Designing a minibinder against a fungal N-terminal domain-containing protein

The target is a fungal N-terminal domain-containing protein from Chaetomiaceae, or possibly one domain of it.

Target sequence: MDPFSIATGILGLLGTAATVIKFLDTVKSTLKDAPRTVAWALAEVDDVHSAITRLHGLFEHIDSIPEDARALVTVQDAAVTVSELVTSFDDLVDVLKPFGLLDPALMTTWDKAKWARRQDDVAKVIMRIQTRKASLTLMLNIFQW

Starting binder sequence: SEEEVEEIKEEIEEVAELDEEAGVMSDEEIENMKNSALSLLEKASSPEQLKALRNALNGQRRLLKDTIKQRKKAQ

Computed backbone of the complex, before any changes:
């Protein structure tokens, strides 16, 4: 990814994360006795969304970053992190589709047994996203002056 | 091209309208994302950059249309 593609990737991530957060919040607040792993997933994605939001603000003002700090964080490092997040959020959308991400009819008969069987798959994707958030946090700390 | 830039401006506006209808983001978040997309469009200097922006907008448009369609069905 070049710098322009990184910026467009961040915009996509913000939109997708917002959609996922809204969905998980709906499951948590609408279902009686929603699984605790739903609340956990919501908190983890919300945490990552906050980090992506800070990265977005930083990249809007990239010319104000000191040259020595920019030399420490290569465009390649940022591009790899954003690319992996884009892929991981696409995976997250895919694993959440069976639970009503894009089909609210599934919310009326939400399948708790399927969630119990598949929640480890969801958690694996979320933990991969959290690993990439750690890289974002490092980059954000380096850009501070 | 000027025609392509105008098409992308319309796509940016469409995504913002869909975001407002979907209710996924706050009005402030929608405005921030719209302004960021317009800034990228102004800075775009190659067909590859315009394509990248357009692809991102198309992805969001599809996701939001599906979200809105399903929410209307549930309400």
């Amino acid at each position: 990814m070049d710098p322009f593609s990184i910026a467009t990737g961040i915009l996509g991530l913000l939109g997708t994360a917002a959609t996922v957060i809204k969905f998980l919040d709906t499951v948590k607040s609408t279902l009686k006795d929603a699984p605790r792993t739903v609340a956990w997933a919501l908190a983890e994605v919300d945490d990552v969304h906050s980090a992506i939001t800070r990265l977005h603000g930083l990249f809007e003002h990239i010319d104000s970053i000191p040259e020595d700090a920019r030399a420490l964080v290569t465009v390649q490092d940022a591009a790899v992190t954003v690319s992996e997040l884009v892929t991981s959020f696409d995976d997250l959308v895919d694993v959440l589709k069976p639970f009503g991400l894009l089909d609210p009819a599934l919310m009326t008969t939400w399948d708790k047994a399927k969630w119990a069987r598949r929640q480890d798959d969801v958690a694996k994707v979320i933990m991969r996203i959290q690993t990439r958030k750690a890289s974002l946090t490092l980059m954000l700390n380096i850009f501070q002056w | 091209s000027e025609e392509e830039v105008e098409e992308i401006k319309e796509e940016i506006e469409e995504v913002a309208e869909l975001d407002e209808e979907a209710g996924v983001m706050s009005d402030e978040e929608i405005e921030n994302m719209k302004n960021s997309a317009l800034s990228l469009l102004e800075k775009a200097s190659s067909p590859e950059q315009l394509k990248a922006l357009r692809n991102a907008l198309n992805g969001q448009r599809r996701l939001l249309k599906d979200t809105i369609k399903q929410r209307k069905k549930a309400q």

Every structure described here, and every gain, loss or lack of change, is computed rather than measured.

Step 1. The starting design is the first template, the best design so far, on which each substitution is made. Its R71, in helix 3, lies close to the target's K22, which is also positively charged. Does R71->Q cost us anything in predicted binding?

Result: No cost; predicted binding holds, and R71 stays. Q71 has no stable contact with the target, and the binder's M25 loses its packing against target A18. Removing the like charge brings no net benefit, which suggests the repulsion is a minor burden.

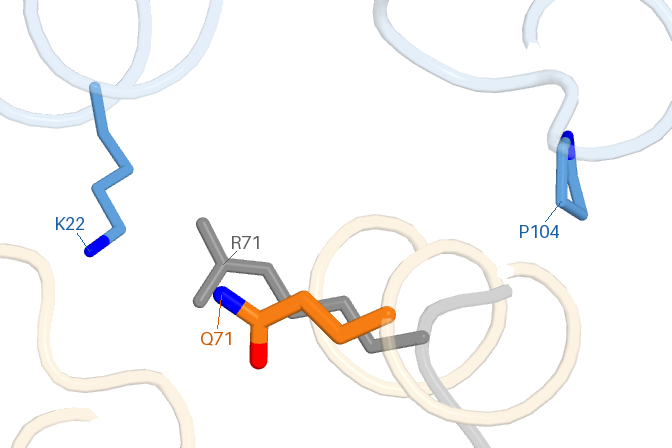
R71->Q beside target K22 and P104, with the old side chain in gray, the new one in orange and target residues in blue. The close-ups each come from a single predicted structure, whose polar contacts are dashed; the text goes by what most predictions agree on, which may be fewer bonds.

Step 2. The binder's Q49, in helix 3, rests against the target's F4. Would you expect Q49->W to destabilise the complex?

Result: Yes, the complex is predicted to be less stable, and Q49 is kept. The variant cannot be placed reliably on the target, so its contacts offer no explanation. Tryptophan may simply be too bulky here, even beside another aromatic ring.

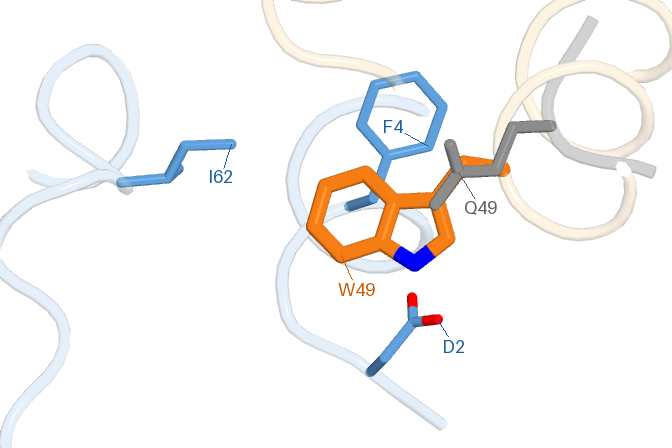
Q49->W with target D2, F4 and I62.

Step 3. Near the end of helix 3, the binder's A74 touches the target's P104. Would the A74->S variant be preferred over the template for engaging the target?

Result: No; neither is predicted to bind better, so the template stands. The variant's position on the target is uncertain, leaving it unclear what the added hydroxyl does.

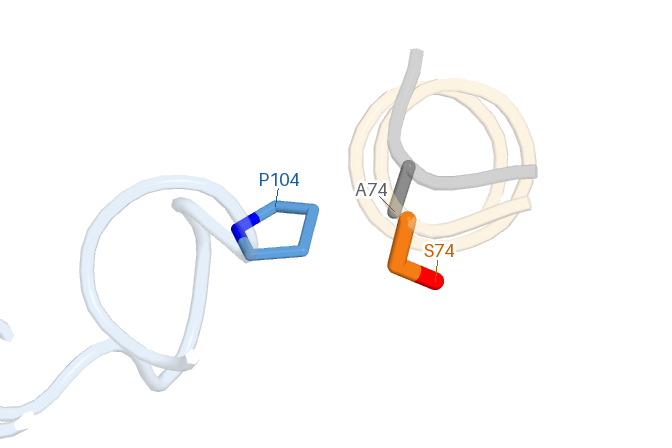
A74->S with target P104, the variant overlaid on the earlier design's pose.

Step 4. The binder's T67, in helix 3, only grazes the target's T19 and L102. Can you tell me whether T67->I damages the interface?

Result: No, it is predicted to benefit binding, and the variant becomes the template. I67 packs against both T19 and L102. Elsewhere, binder V24 gains contact with target T19, and binder A56 with target T8. Isoleucine keeps threonine's branched shape but replaces the hydroxyl with a longer, nonpolar arm, which probably fills the space beside L102 better.

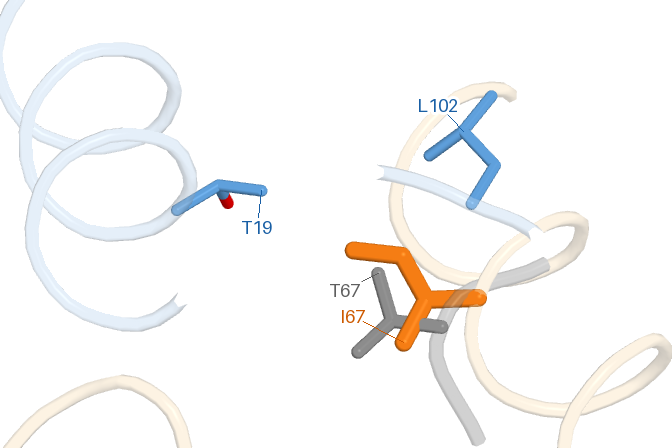
T67->I with target T19 and L102.

Step 5. One helical turn earlier, the binder's L63 sits against the target's T16 in the current template. If L63->T were made, would predicted binding suffer?

Result: Yes, predicted binding suffers badly, and L63 stays. No dependable arrangement of the complex emerges, so the cause can only be inferred. Threonine is shorter, more polar and less suited to a helix, and may leave a gap where leucine meets the target.

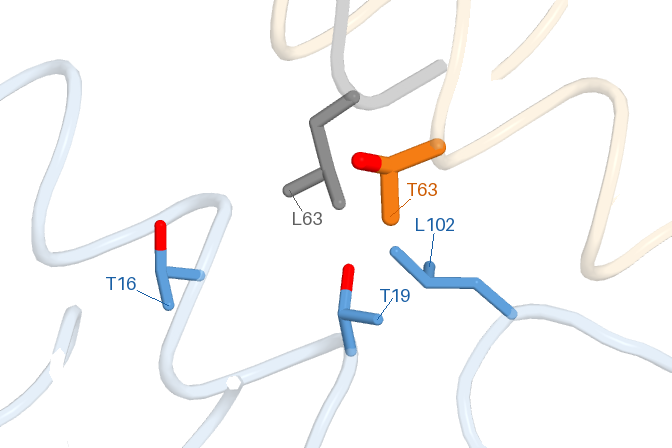
L63->T with target T16, T19 and L102.

Step 6. In helix 2, the binder's E29 makes only glancing contact with the target's H49. Does E29->S cost us anything in predicted binding?

Result: No cost; computed binding is about the same, and the template is unchanged. S29 has no lasting contact with the target, although binder L40 picks up target L11. The glutamate seems to contribute little at this edge of the interface.

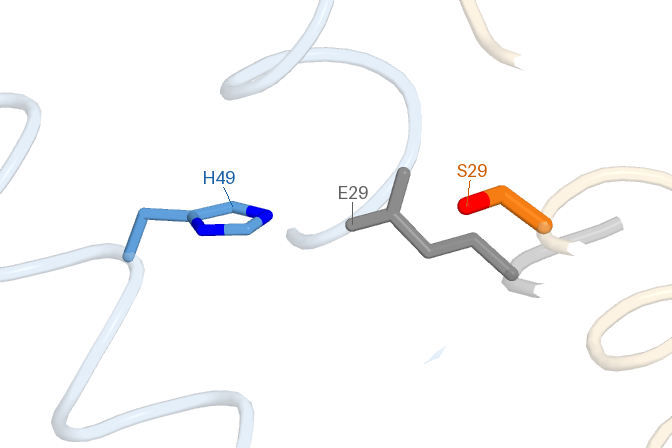
E29->S with target H49.

Step 7. The binder's M25, in the loop before helix 2, leans on the target's A18. Would you expect M25->L to destabilise the complex?

Result: Yes, the modelled complex is destabilised, so M25 remains. L25 only brushes A18, and a new contact between binder V24 and target K22 does not make up for it. Methionine's longer, unbranched chain probably reaches a surface that leucine cannot cover well.

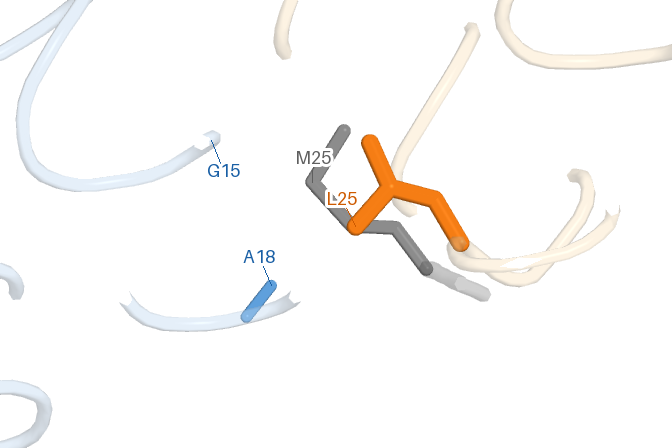
M25->L with target G15 and A18.

Step 8. The binder's I68, in helix 3, has no consistent contact with the target. Would the I68->V variant be preferred over the template?

Result: Yes, it is predicted to bind better, and V68 is carried forward. Valine makes no consistent contact either, though binder L40 now packs against target L11. The local contacts do not explain the gain; a small adjustment in how the binder sits is one possibility.

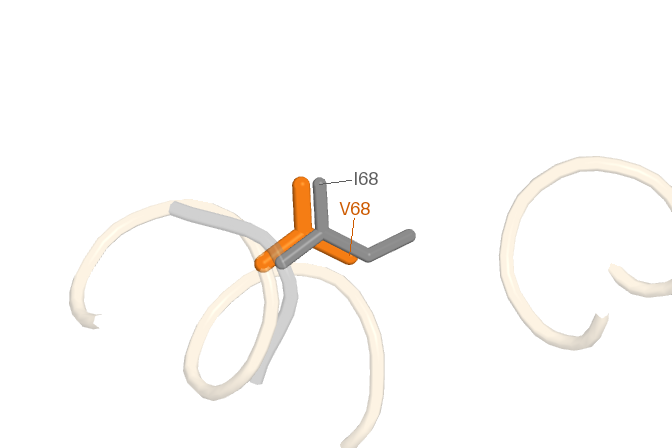
I68->V, with no target residue near enough to be drawn.

Step 9. In the template that now carries V68, the binder's loop residue M25 still lies against the target's A18. Can you tell me whether M25->L damages the interface in this setting?

Result: Yes, binding is predicted to suffer, and methionine is again kept. L25 hardly reaches A18, while binder D66 gains contact with target L102. Seeing the same loss in both templates supports the idea that reach matters here, beyond being hydrophobic.

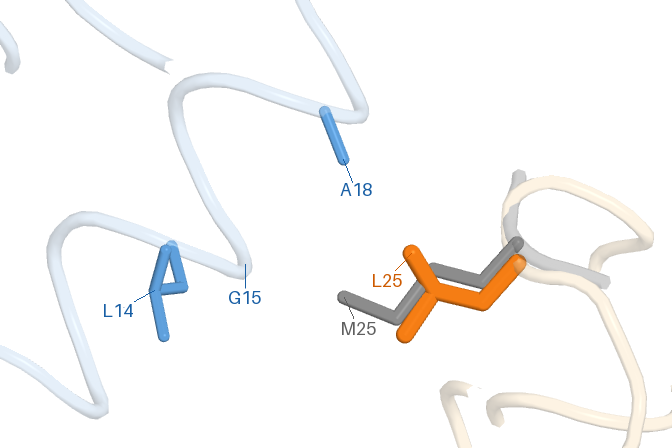
M25->L with target L14, G15 and A18.

Step 10. The binder's A44, in the loop between helices 2 and 3, nestles against the target's F4. If A44->F were made, would predicted binding suffer?

Result: Yes, predicted binding falls sharply, and A44 stays. The variant has no trustworthy bound pose. A plausible reading is that a second ring finds no room beside F4, which the binder's L40 and Q49 also contact.

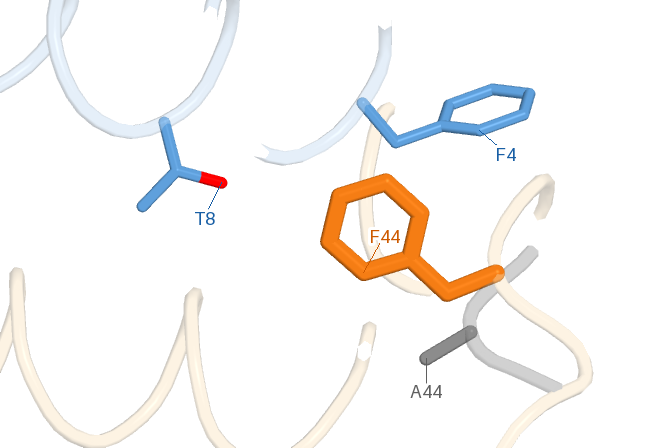
A44->F with target F4 and T8.

Step 11. Late in helix 3, the binder's Q70 lies against L102 and D103 in a target loop. Does Q70->N cost us anything in predicted binding?

Result: No, it gains predicted binding, and N70 joins the template. Asparagine keeps both contacts and adds a hydrogen bond to the backbone of L102. Being one carbon shorter probably puts its amide at a better distance from the loop, with less flexibility to give up.

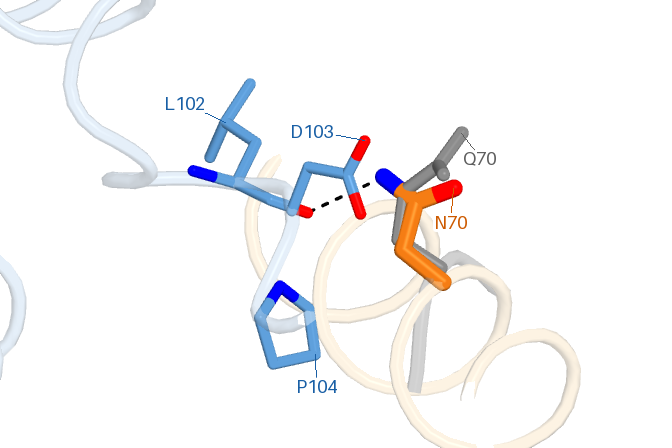
Q70->N with target L102, D103 and P104.

Step 12. In the current template, the binder's I67, in helix 3, packs against the target's L102. Would you expect I67->M to destabilise the complex?

Result: Yes, the complex is computed to be less stable, so I67 is retained. M67 touches both T19 and L102 of the target, so lost contact does not explain the drop. Isoleucine may suit this position because it is both less polar than threonine and less flexible than methionine.

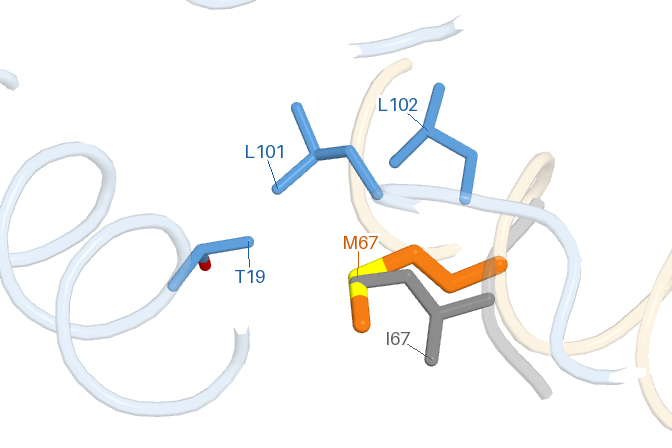
I67->M with target T19, L101 and L102.

Step 13. The binder's A56, in helix 3, just skims the target's T8 in this template. Would the A56->M variant be preferred for engaging the target?

Result: Yes, it is expected to bind better and becomes the template. M56 lies across target T8, L11 and G12. Binder S36 gains packing with target L11, and binder L63 with target T16, while binder L53 loses its contact with T8. Glycine leaves a hollow on a helix surface, and methionine probably fills the space over G12 that alanine cannot reach.

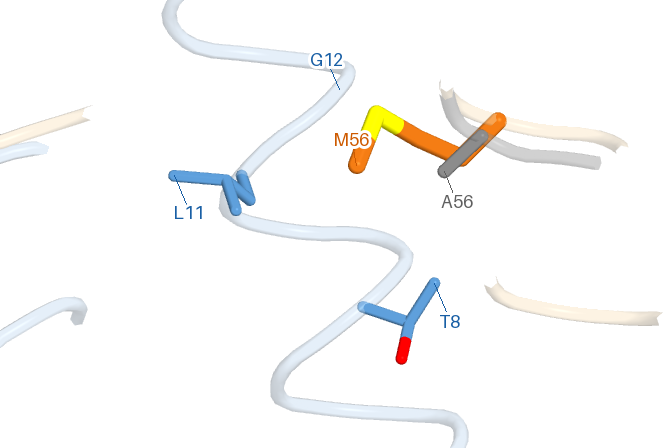
A56->M with target T8, L11 and G12.

Step 14. The binder's N70, in helix 3, contacts the target's L102 and D103 and forms a hydrogen bond with the L102 backbone. Can you tell me whether N70->V damages the interface?

Result: Yes, modelled binding suffers, and N70 stays. V70 touches target D103 and P104 but gives up both the packing and the hydrogen bond with L102. Valine's side chain cannot make that bond and glutamine does not make it here, which likely explains why asparagine is favored over both.

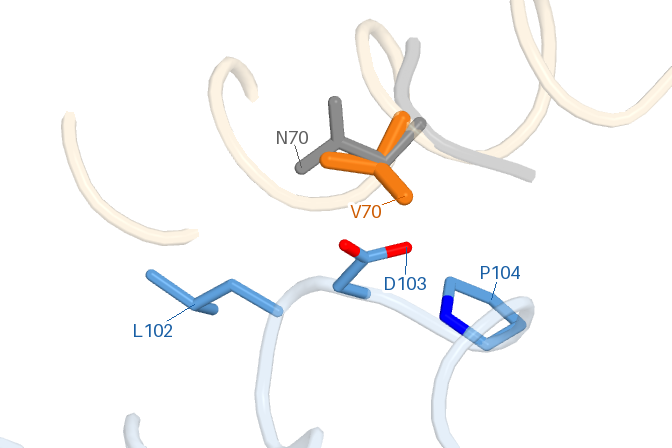
N70->V with target L102, D103 and P104.

Step 15. The binder's N32, in helix 2, makes no regular contact with the target. If N32->D were made, would predicted binding suffer?

Result: No, it is predicted to hold steady, and the substitution is not carried forward. D32 also stays clear of the target, which probably explains why the new charge matters little. A hydrogen bond from binder K43 to the backbone of target E60 disappears without evident cost.

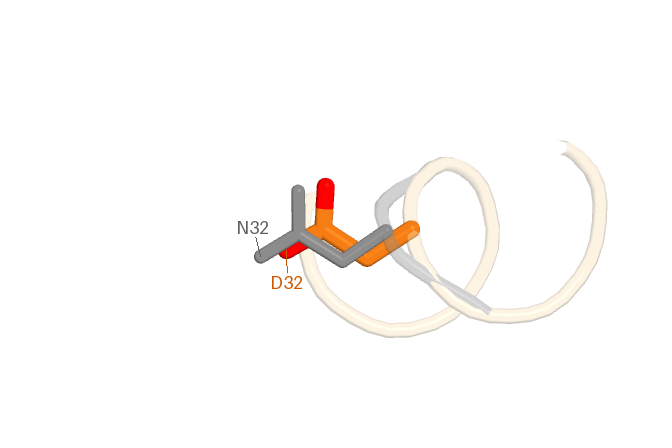
N32->D, with no target residue close enough to be shown.

Step 16. The binder's R71, in helix 3, now has only a faint contact with the target's P104. Does R71->Q cost us anything in predicted binding on this template?

Result: No cost; predicted binding holds, and the template keeps R71. Q71 touches P104 just as lightly, and binder L53 gains contact with target F4. As in step 1, the charge at this position appears to matter little.

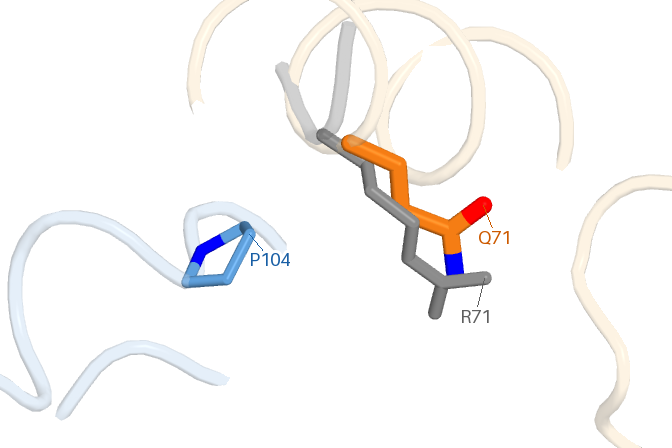
R71->Q with target P104.

Step 17. The binder's G59, in helix 3, has no persistent contact with the target. Would you expect G59->R to destabilise the complex?

Result: No, computed stability stays about the same, and G59 remains. R59 forms a salt bridge with target D90, while binder K43 loses its hydrogen bond to the backbone of target E60. The changes may offset each other, or the salt bridge may be worth little because water competes for both charges.

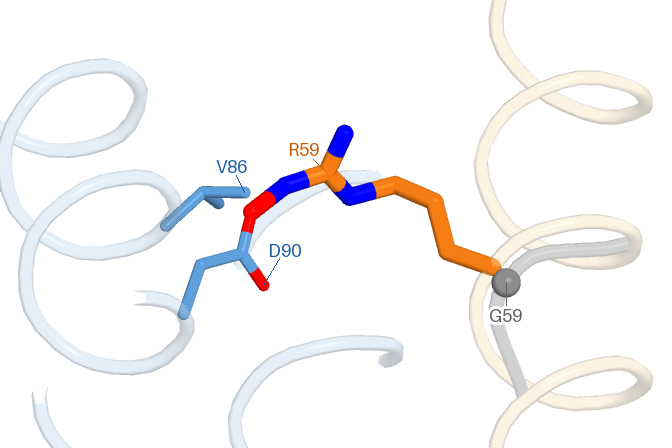
G59->R with target V86 and D90.

The best design overall is the template from step 13, which carries A56->M, T67->I, I68->V and Q70->N. It is predicted to bind far better than the starting design, and its interface is modelled with confidence.

Final binder sequence: SEEEVEEIKEEIEEVAELDEEAGVMSDEEIENMKNSALSLLEKASSPEQLKALRNMLNGQRRLLKDIVKNRKKAQ

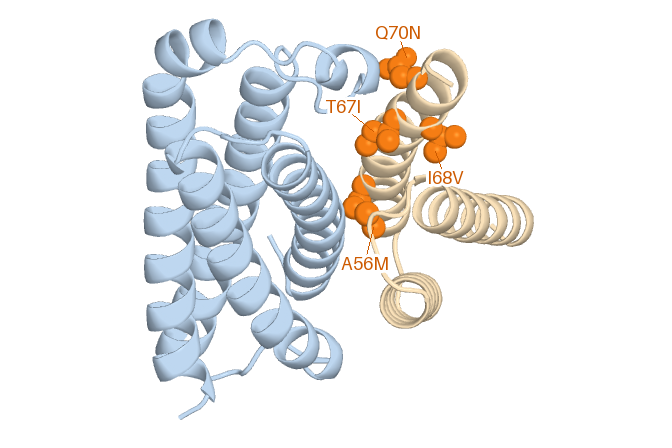
The whole final complex, with the target in pale blue, the binder in pale orange and the side chains that differ from the start as orange spheres.

The predictions favor a binder that lays well-fitted nonpolar side chains along the target's helical surface from F4 to T19. In helix 3, they favor a long methionine at 56 over target T8, L11 and G12, leucine at 63 against T16 and T19, and a branched isoleucine at 67 against the nearby loop residue L102. In the binder's loops, they favor methionine at 25 to reach target A18 and a small alanine at 44 beside target F4. Binder V24, M33 and L40 extend this nonpolar face, though no step tests them.

Polar side chains complete the modelled interface. The clearest preference is for a short amide at binder position 70, bonded to the backbone of target L102. Binder Q49 bonds to target D2 while resting on F4. Among untested positions, binder Q60 bonds to target T16 and the G12 backbone, and binder S36 to target H56 and E60.

The predictions argue against large aromatic rings at binder positions 44 and 49, leucine at 25, threonine at 63, methionine at 67 and valine at 70, with the heaviest losses at 44 and 63. They favor valine over isoleucine at 68 for reasons the contacts leave open. Changing charge at 29, 32, 59 or 71 makes little predicted difference, so among these substitutions, close fit counts for more than charge at the edges.